# Designing a minibinder against PilP

The starting design is an 81-residue minibinder with three helices and a short strand, modeled against the type IV pilus biogenesis protein PilP from Pseudidiomarina.

Target sequence: MMTIMTTCLVMSMGSVQATEATLAQLRTSELQERLAQTEAKRLQLELQMAQARHAMQQLRPTPTLTQIEQELAATELVSVVTDATGSVVVLRYRDELIRLRAEQLGAYDLFAEVHPDKVRLKRLGYFRDLPMTELW

Starting design: SKLLRAIYIIFERLLKNGKFKPKDDDDGDDDTLDAFAQAVAAVREALKKLGQPPPPIVINIDNPESLDKFMRFAKKLEERA

This is the structural model for those sequences.
């Protein structure tokens, strides 16, 4: 019943005393950090492979204007993460995960603008607004 | 579930030290934001595999309330078996 709440209390490190249980918790935390770093690198490699797959698709002929509108209409917003340096937007475009920096031209000539309530996605003179909800 | 733990650990490190750094620290680019965005996208995609399309996950790292909301969400997801 207390497993998750105990983890939060350990974050108040100024009063924690070393005990047998505390030492085991510290070792577990260190192992979890190393596993998380490995998982983050694996996720990064997976995204790099998706980007390479996208580059291979750029060898196909230029799509028609109607096709561009259809592809924008089918695009799904996956995540937006923002900090002081800018925003990174992840989309599912043509069933492929694509990572874009806001205000920069990216894969497939996609350009993302981050607004308070939406992401405006542009390509070749067309645009579509992808709504953002604050579910968090 | 391993993906959720990775996200939790990444956020916890950002809160403690302000930045996440992988062992390869020679790049100096936007690695922290890129890594975080990749991890958040992975969480959203894992949720999609559970059979309901989730809304997009939107996080402002410089807003403590935004991070706290996501941490509470991650803890709730970790508690579900």
């Amino acid at each position: 019943m207390m497993t998750i709440m105990t983890t939060c209390l350990v974050m108040s490190m100024g009063s924690v005393q070393a005990t047998e249980a505390t030492l085991a918790q510290l070792r577990t935390s260190e192992l979890q950090e190393r596993l998380a770093q490995t998982e983050a690198k694996r996720l990064q490699l997976e995204l790099q492979m998706a980007q390479a797959r996208h580059a291979m698709q750029q060898l196909r002929p230029t799509p028609t204007l109607t096709q561009i509108e259809q592809e924008l209409a089918a695009t799904e917003l996956v995540s937006v993460v923002t900090d002081a340096t800018g925003s990174v937007v992840v989309l599912r475009y043509r069933d492929e995960l694509i990572r874009l920096r806001a205000e920069q031209l990216g894969a497939y000539d996609l350009f993302a603008e981050v607004h308070p309530d939406k992401v405006r996605l542009k390509r070749l003179g067309y645009f579509r607004d992808l709504p953002m909800t604050e579910l968090w | 579930s391993k993906l959720l733990r990775a996200i939790y650990i990444i956020f916890e490190r950002l809160l403690k030290n302000g930045k996440f750094k992988p062992k390869d620290d020679d790049d100096g680019d936007d690695d922290t934001l890129d890594a975080f965005a990749q991890a958040v996208a992975a969480v959203r995609e894992a949720l999609k595999k559970l059979g309901q399309p989730p809304p997009p996950i939107v996080i402002n790292i410089d807003n403590p309330e935004s991070l706290d909301k996501f941490m509470r969400f991650a803890k709730k997801l970790e508690e579900r078996a």

The binder's strand, residues 57 to 60, pairs with a target strand through backbone hydrogen bonds to Val78, Val80 and Thr82. Its second helix lies across the target's sheet, with Leu33 and Ala37 against the target's Val81 and Val88, and Asp34 and Glu45 forming salt bridges to target arginines. Phe70 and Phe73, on the binder's third helix, touch the target's Trp136.

All structures here are computed, so every effect on binding is a prediction and not a measurement. Each round adds substitutions to the reference, the best design up to that point.

## Round 1: Q38V + K48Y + D62K

Q38V + K48Y + D62K is predicted to bind more weakly than the starting design, which remains the reference. Originally, Gln38 rests on the target's Leu47, Lys48 pairs with its Glu76, and Asp62 hydrogen-bonds to the backbone of its Ala84. The variant cannot be placed reliably, so its contacts are unknown. Removing one charge and reversing another may cost those polar interactions.

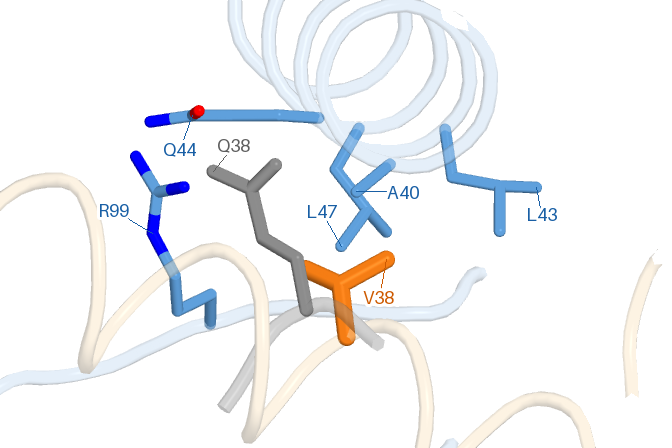
Q38V near the target's Leu43, Gln44, Leu47 and Arg99, with the old side chain gray, the new one orange and target residues blue. Dashes in these pictures mark polar contacts in a single prediction; the text goes by what most predictions agree on, which may be fewer bonds.

## Round 2: R44H + N60D

R44H + N60D is a better predicted binder and becomes the reference. His44 keeps the contact Arg44 makes with the target's Val78 but gives up its salt bridge to Glu76. Asp60 sits against the target's Thr82, as the asparagine does. The binder shifts, and no new contact at either position explains the gain.

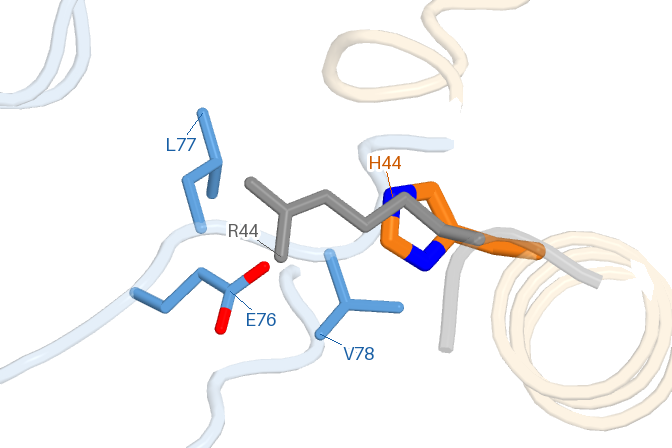
R44H beside the target's Glu76, Leu77 and Val78.

## Round 3: A37T + K69A + F73L

With A37T + K69A + F73L, predicted binding is reduced, and the reference stands. Position 37 moves from the target's Val81 and Val88 to Val90 and Leu97, with the threonine hydrogen-bonding to Arg99. The binder's Leu33 comes off the target's Val81, Thr82 and Asp83. Shortening Lys69 and Phe73 also removes their contacts with the target's Leu135 and Trp136, so either region could account for the loss.

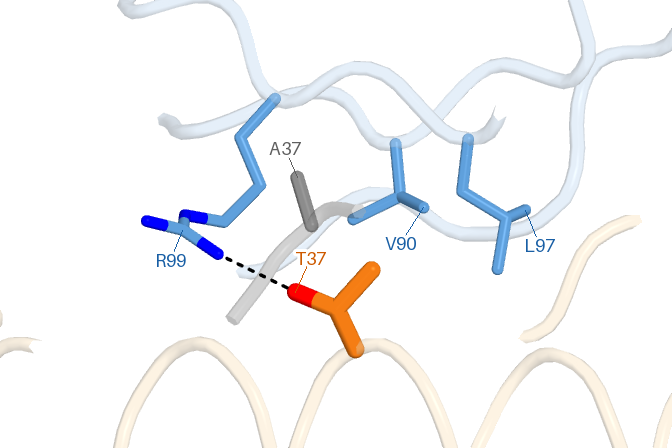
A37T with the target's Val90, Leu97 and Arg99, the old binder overlaid on the new pose.

## Round 4: L15A + K23V + F36M

L15A + K23V + F36M leaves predicted binding essentially unchanged and is not kept. Binder positions 15 and 23 make no lasting contact with the target before or after. Met36 only grazes the target's Val81, as Phe36 does, so little changes chemically at the interface despite a shift in pose.

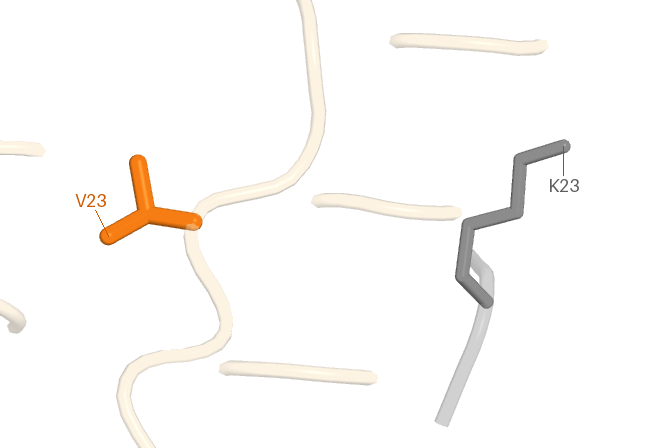
K23V, with the old binder overlaid on the new pose and no target residue near enough to draw.

## Round 5: D26Y + L33R + A37K

D26Y + L33R + A37K is expected to be a much weaker binder and is dropped. No dependable pose emerges. In the reference, Asp26 has no stable target contact, while Leu33 and Ala37 cover the target's Val81 and Val88. Long, positive side chains probably suit that nonpolar patch poorly, especially with the target's Arg99 and Arg101 nearby.

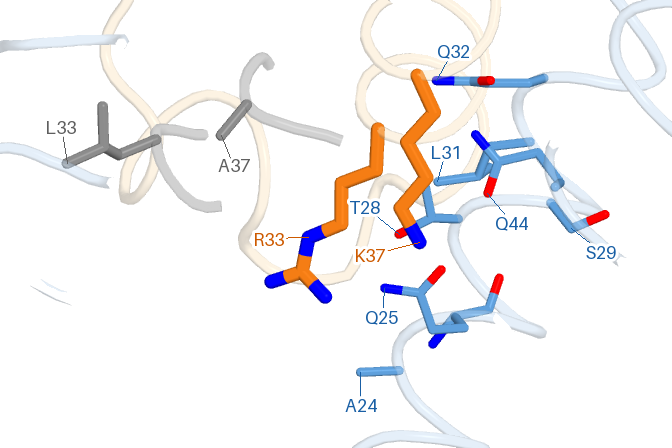
L33R and A37K, overlaid on the earlier design's pose, with target residues including Gln25, Thr28, Leu31 and Gln32.

## Round 6: L33F + K76R

L33F + K76R is predicted to destabilize the complex severely, so the reference holds. Leu33 spans the target's Val81, Thr82, Asp83, Ser87 and Val88, whereas Phe33 keeps only Val88. The binder's Ala37 leaves both valines, and its Asp34 loses the salt bridge to the target's Arg101. Arg76 merely brushes the target's Trp136, where the lysine has no stable contact. The rigid ring at 33 may unseat the helix in this design.

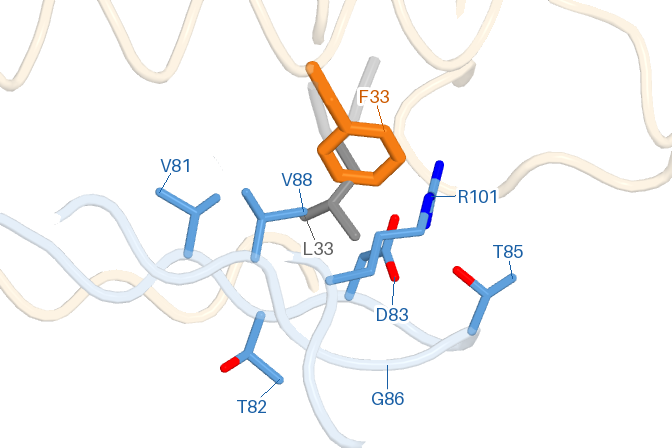
L33F among target residues including Val81, Asp83, Val88 and Arg101.

## Round 7: D34E + A37L + E45W

D34E + A37L + E45W is a poorer predicted binder and is set aside. Glu34 pairs with the target's Arg99 in place of Arg101. Leu37 adds contacts with the target's Val90 and Arg99, but the binder's Leu33 loses Val81, Thr82 and Asp83. Trp45 gives up the glutamate's salt bridge to the target's Arg92 and its contact with Leu97. Both the displaced helix and the lost charge pair are plausible causes.

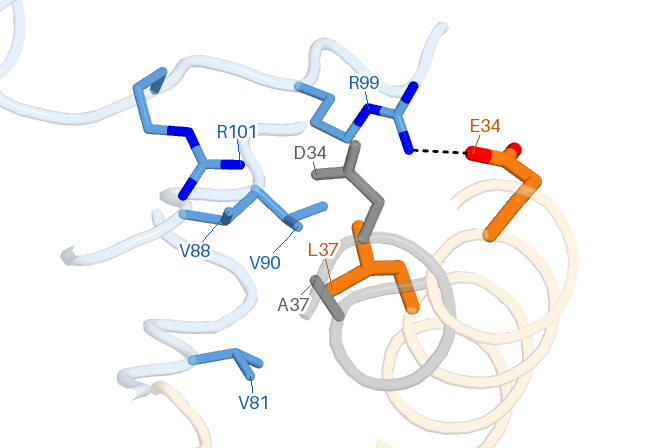
A37L and D34E with the target's Val81, Val88, Val90, Arg99 and Arg101.

## Round 8: D34E + P56L

For D34E + P56L, predicted binding is about the same, and neither substitution is retained. Glu34 again switches from the target's Arg101 to Arg99. Leu56 keeps the proline's contact with the target's Leu77, reaches Ser79 and Met132, and makes a backbone hydrogen bond to Trp136. Losses elsewhere may offset this: the binder's Ala41, Lys48 and Val58 part from the target's Val90, Glu76 and Val80, respectively.

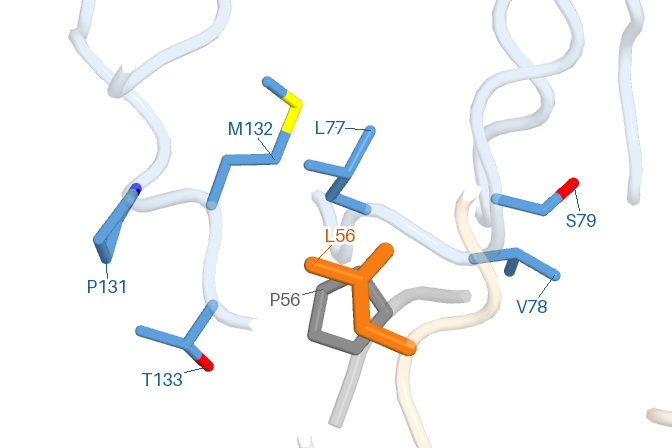
P56L with target residues including Leu77, Ser79 and Met132.

## Round 9: F36A + A37F

F36A + A37F is predicted to bind far more weakly and is discarded. Ala36 loses the phenylalanine's light touch on the target's Val81. Phe37 extends to the target's Val90 and Arg99, while the binder's Leu33 again leaves Val81, Thr82 and Asp83. A large side chain at 37 seems to act as a wedge, gaining contacts at its neighbor's expense.

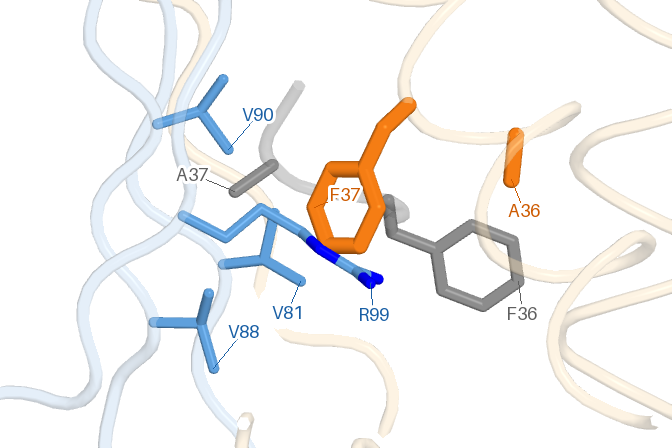
A37F and F36A with the target's Val81, Val88, Val90 and Arg99, the old binder overlaid on the new pose.

## Round 10: F20Y + D24Y

F20Y + D24Y makes no appreciable difference to predicted binding, and the reference stays. Neither loop position holds a target contact before or after. As the pose shifts, the binder's Phe36 settles onto the target's Val81, while its Gln38 and Ile61 lose the target's Arg99 and Val81, changes that may balance out.

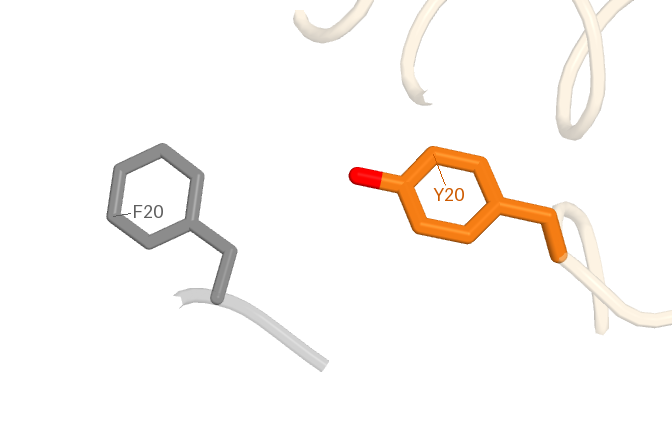
F20Y, with the old binder overlaid on the new pose and no target residue within drawing range.

## Round 11: K21R + D26S

Predicted binding is effectively unchanged by K21R + D26S, which is not carried forward. The pose moves, but neither the old nor the new loop side chains engage the target consistently. That probably explains why removing the negative charge at 26 matters so little.

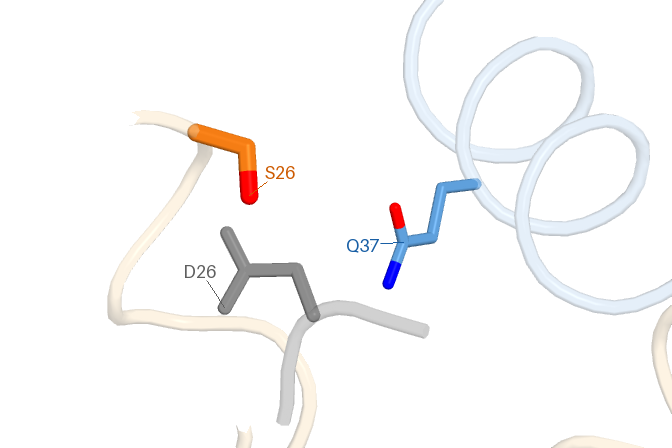
D26S and the target's Gln37, the old binder overlaid on the new pose.

## Round 12: A37W + A46F

A37W + A46F is a far poorer predicted binder and is not adopted. Binder position 46 stays out of contact with either side chain. Trp37 spreads beyond the target's Val81 and Val88 to Val90 and Arg99, and the binder's Leu33 loses the same contacts as in rounds 7 and 9. The repetition suggests that there is too little room under the helix for a bulky residue.

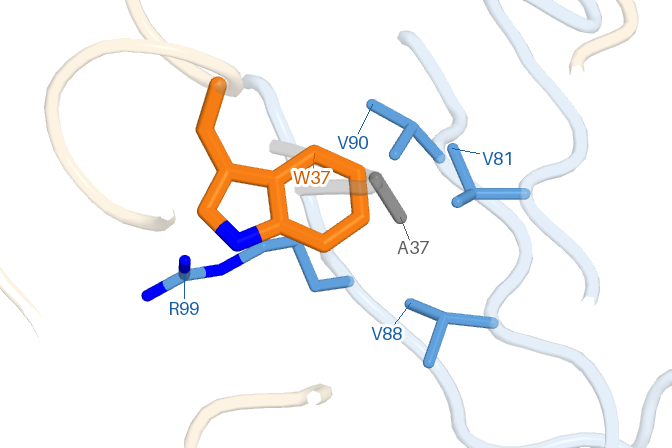
A37W with the target's Val81, Val88, Val90 and Arg99, the old binder overlaid on the new pose.

## Round 13: G28P + K48R + I59V

G28P + K48R + I59V is predicted to bind more tightly and becomes the reference. Arg48 trades the lysine's salt bridge with the target's Glu76 for packing against its Arg92, despite their like charges. Val59 preserves the backbone hydrogen bonds to the target's Val80 and Thr82. Position 28 stays clear of the target, though proline could stiffen the start of the second helix. The binder shifts, loosening at Val40 and Asp60, and the contacts single out no cause for the gain.

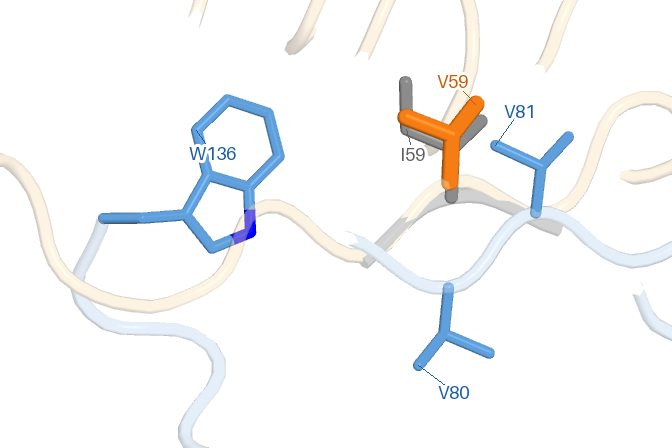
I59V with the target's Val80, Val81 and Trp136.

## Round 14: H44A + D60V

H44A + D60V is expected to be a weaker binder, so His44 and Asp60 stay. Histidine lies against the target's Val78, which alanine can hardly reach. Position 60 only skims the target's Thr82 as either aspartate or valine. Lost packing at 44 is the more visible explanation, although the substitutions are not tested separately.

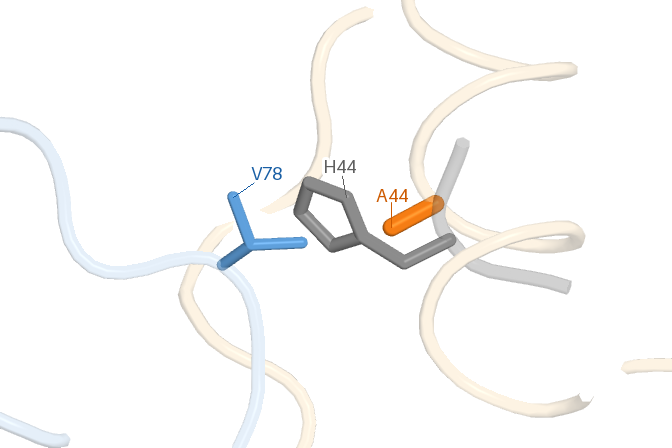
H44A and the target's Val78, the old binder overlaid on the new pose.

## Round 15: L15V + I57L

L15V + I57L is predicted to stabilize the complex and becomes the reference. Binder position 15 remains out of contact. Leu57, like isoleucine, makes backbone hydrogen bonds to the target's Val78 and Val80 and rests on its Trp136. The binder's Val40 regains the target's Ser79, and its Pro55 picks up Thr133. Subtle repacking may improve the fit, but neither substitution can be credited alone.

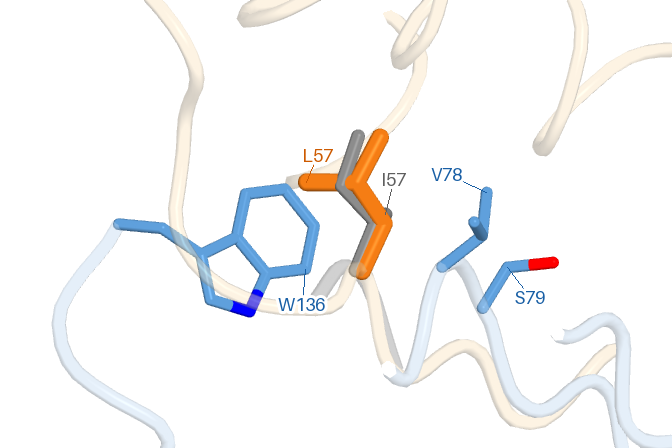
I57L with the target's Val78, Ser79 and Trp136.

## Round 16: L33F + A37V + K76R

With L33F + A37V + K76R, predicted binding is roughly unchanged, and the reference is retained. Phe33 holds the target's Val81, Asp83 and Val88, though not Thr82 or Ser87. Val37 keeps alanine's contacts with both valines, and Arg76 again brushes the target's Trp136. Round 6 includes the same L33F and K76R, so their effect appears to depend on context: Val37 or the substitutions adopted since may accommodate the ring.

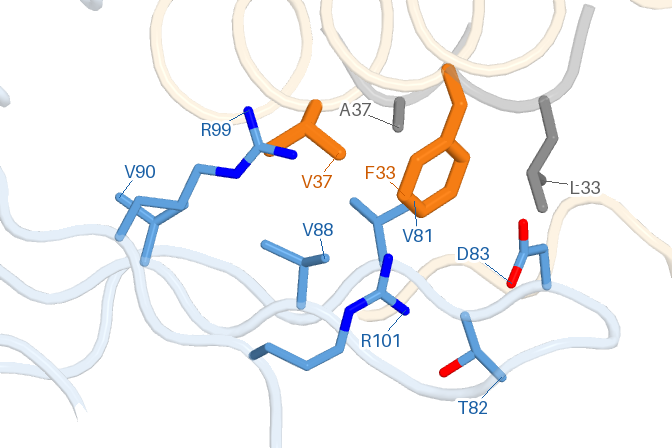
L33F and A37V with target residues including Val81, Asp83 and Val88, the old binder overlaid on the new pose.

## Round 17: F36M + A37V

F36M + A37V is predicted to bind about as tightly as the reference and is not kept. Met36 replaces phenylalanine against the target's Val81, and Val37 covers Val81 and Val88 as alanine does. The binder's Leu33 loses only the target's Thr82, suggesting that valine is small enough to leave the helix seated.

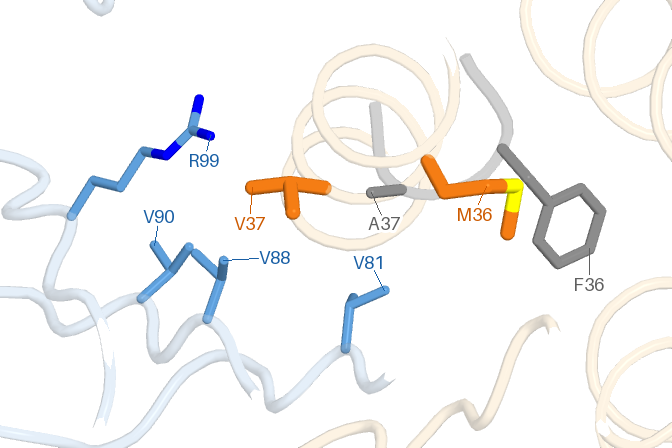
A37V and F36M with the target's Val81, Val88, Val90 and Arg99, the old binder overlaid on the new pose.

## The final design

The best design comes from round 15 and carries L15V + G28P + R44H + K48R + I57L + I59V + N60D. It is a far better predicted binder than the starting design, and its interface is modeled with confidence.

Final design: SKLLRAIYIIFERLVKNGKFKPKDDDDPDDDTLDAFAQAVAAVHEALRKLGQPPPPLVVDIDNPESLDKFMRFAKKLEERA

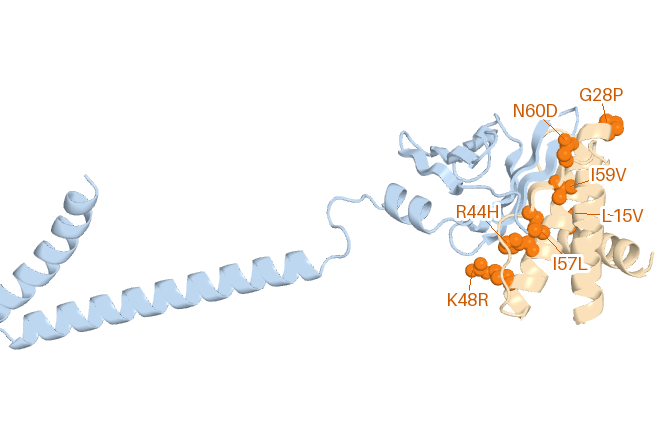
The final complex, with the target pale blue, the binder pale orange and side chains that differ from the start as orange spheres.

## What PilP wants from a binder

The predictions favor a strand paired with the target's Val78, Val80 and Thr82, with aliphatic side chains such as leucine at binder position 57 and valine at 59. In the final model, the binder's Leu57, Pro55, Lys69 and Phe73 also gather around the target's Trp136.

Next to the strand, they favor a helix seated closely on the target's Val81 and Val88. Leucine is the dependable choice at 33, while phenylalanine is tolerated in only one context. Position 37 suits alanine or valine, and 36 accepts phenylalanine or methionine. Around this nonpolar patch, the favored design keeps acidic residues at 34 and 45 facing the target's Arg99 and Arg92, histidine at 44 against its Val78, and arginine at 48 against its Arg92.

The predictions argue against bulk at 37, positive charges at 33 and 37, and changes that pull Leu33 off the sheet, even when they add contacts elsewhere. The substitutions tried at loop positions 20, 21, 23 and 24 offer no predicted benefit. Because every round combines substitutions, these preferences are inferences from patterns across variants.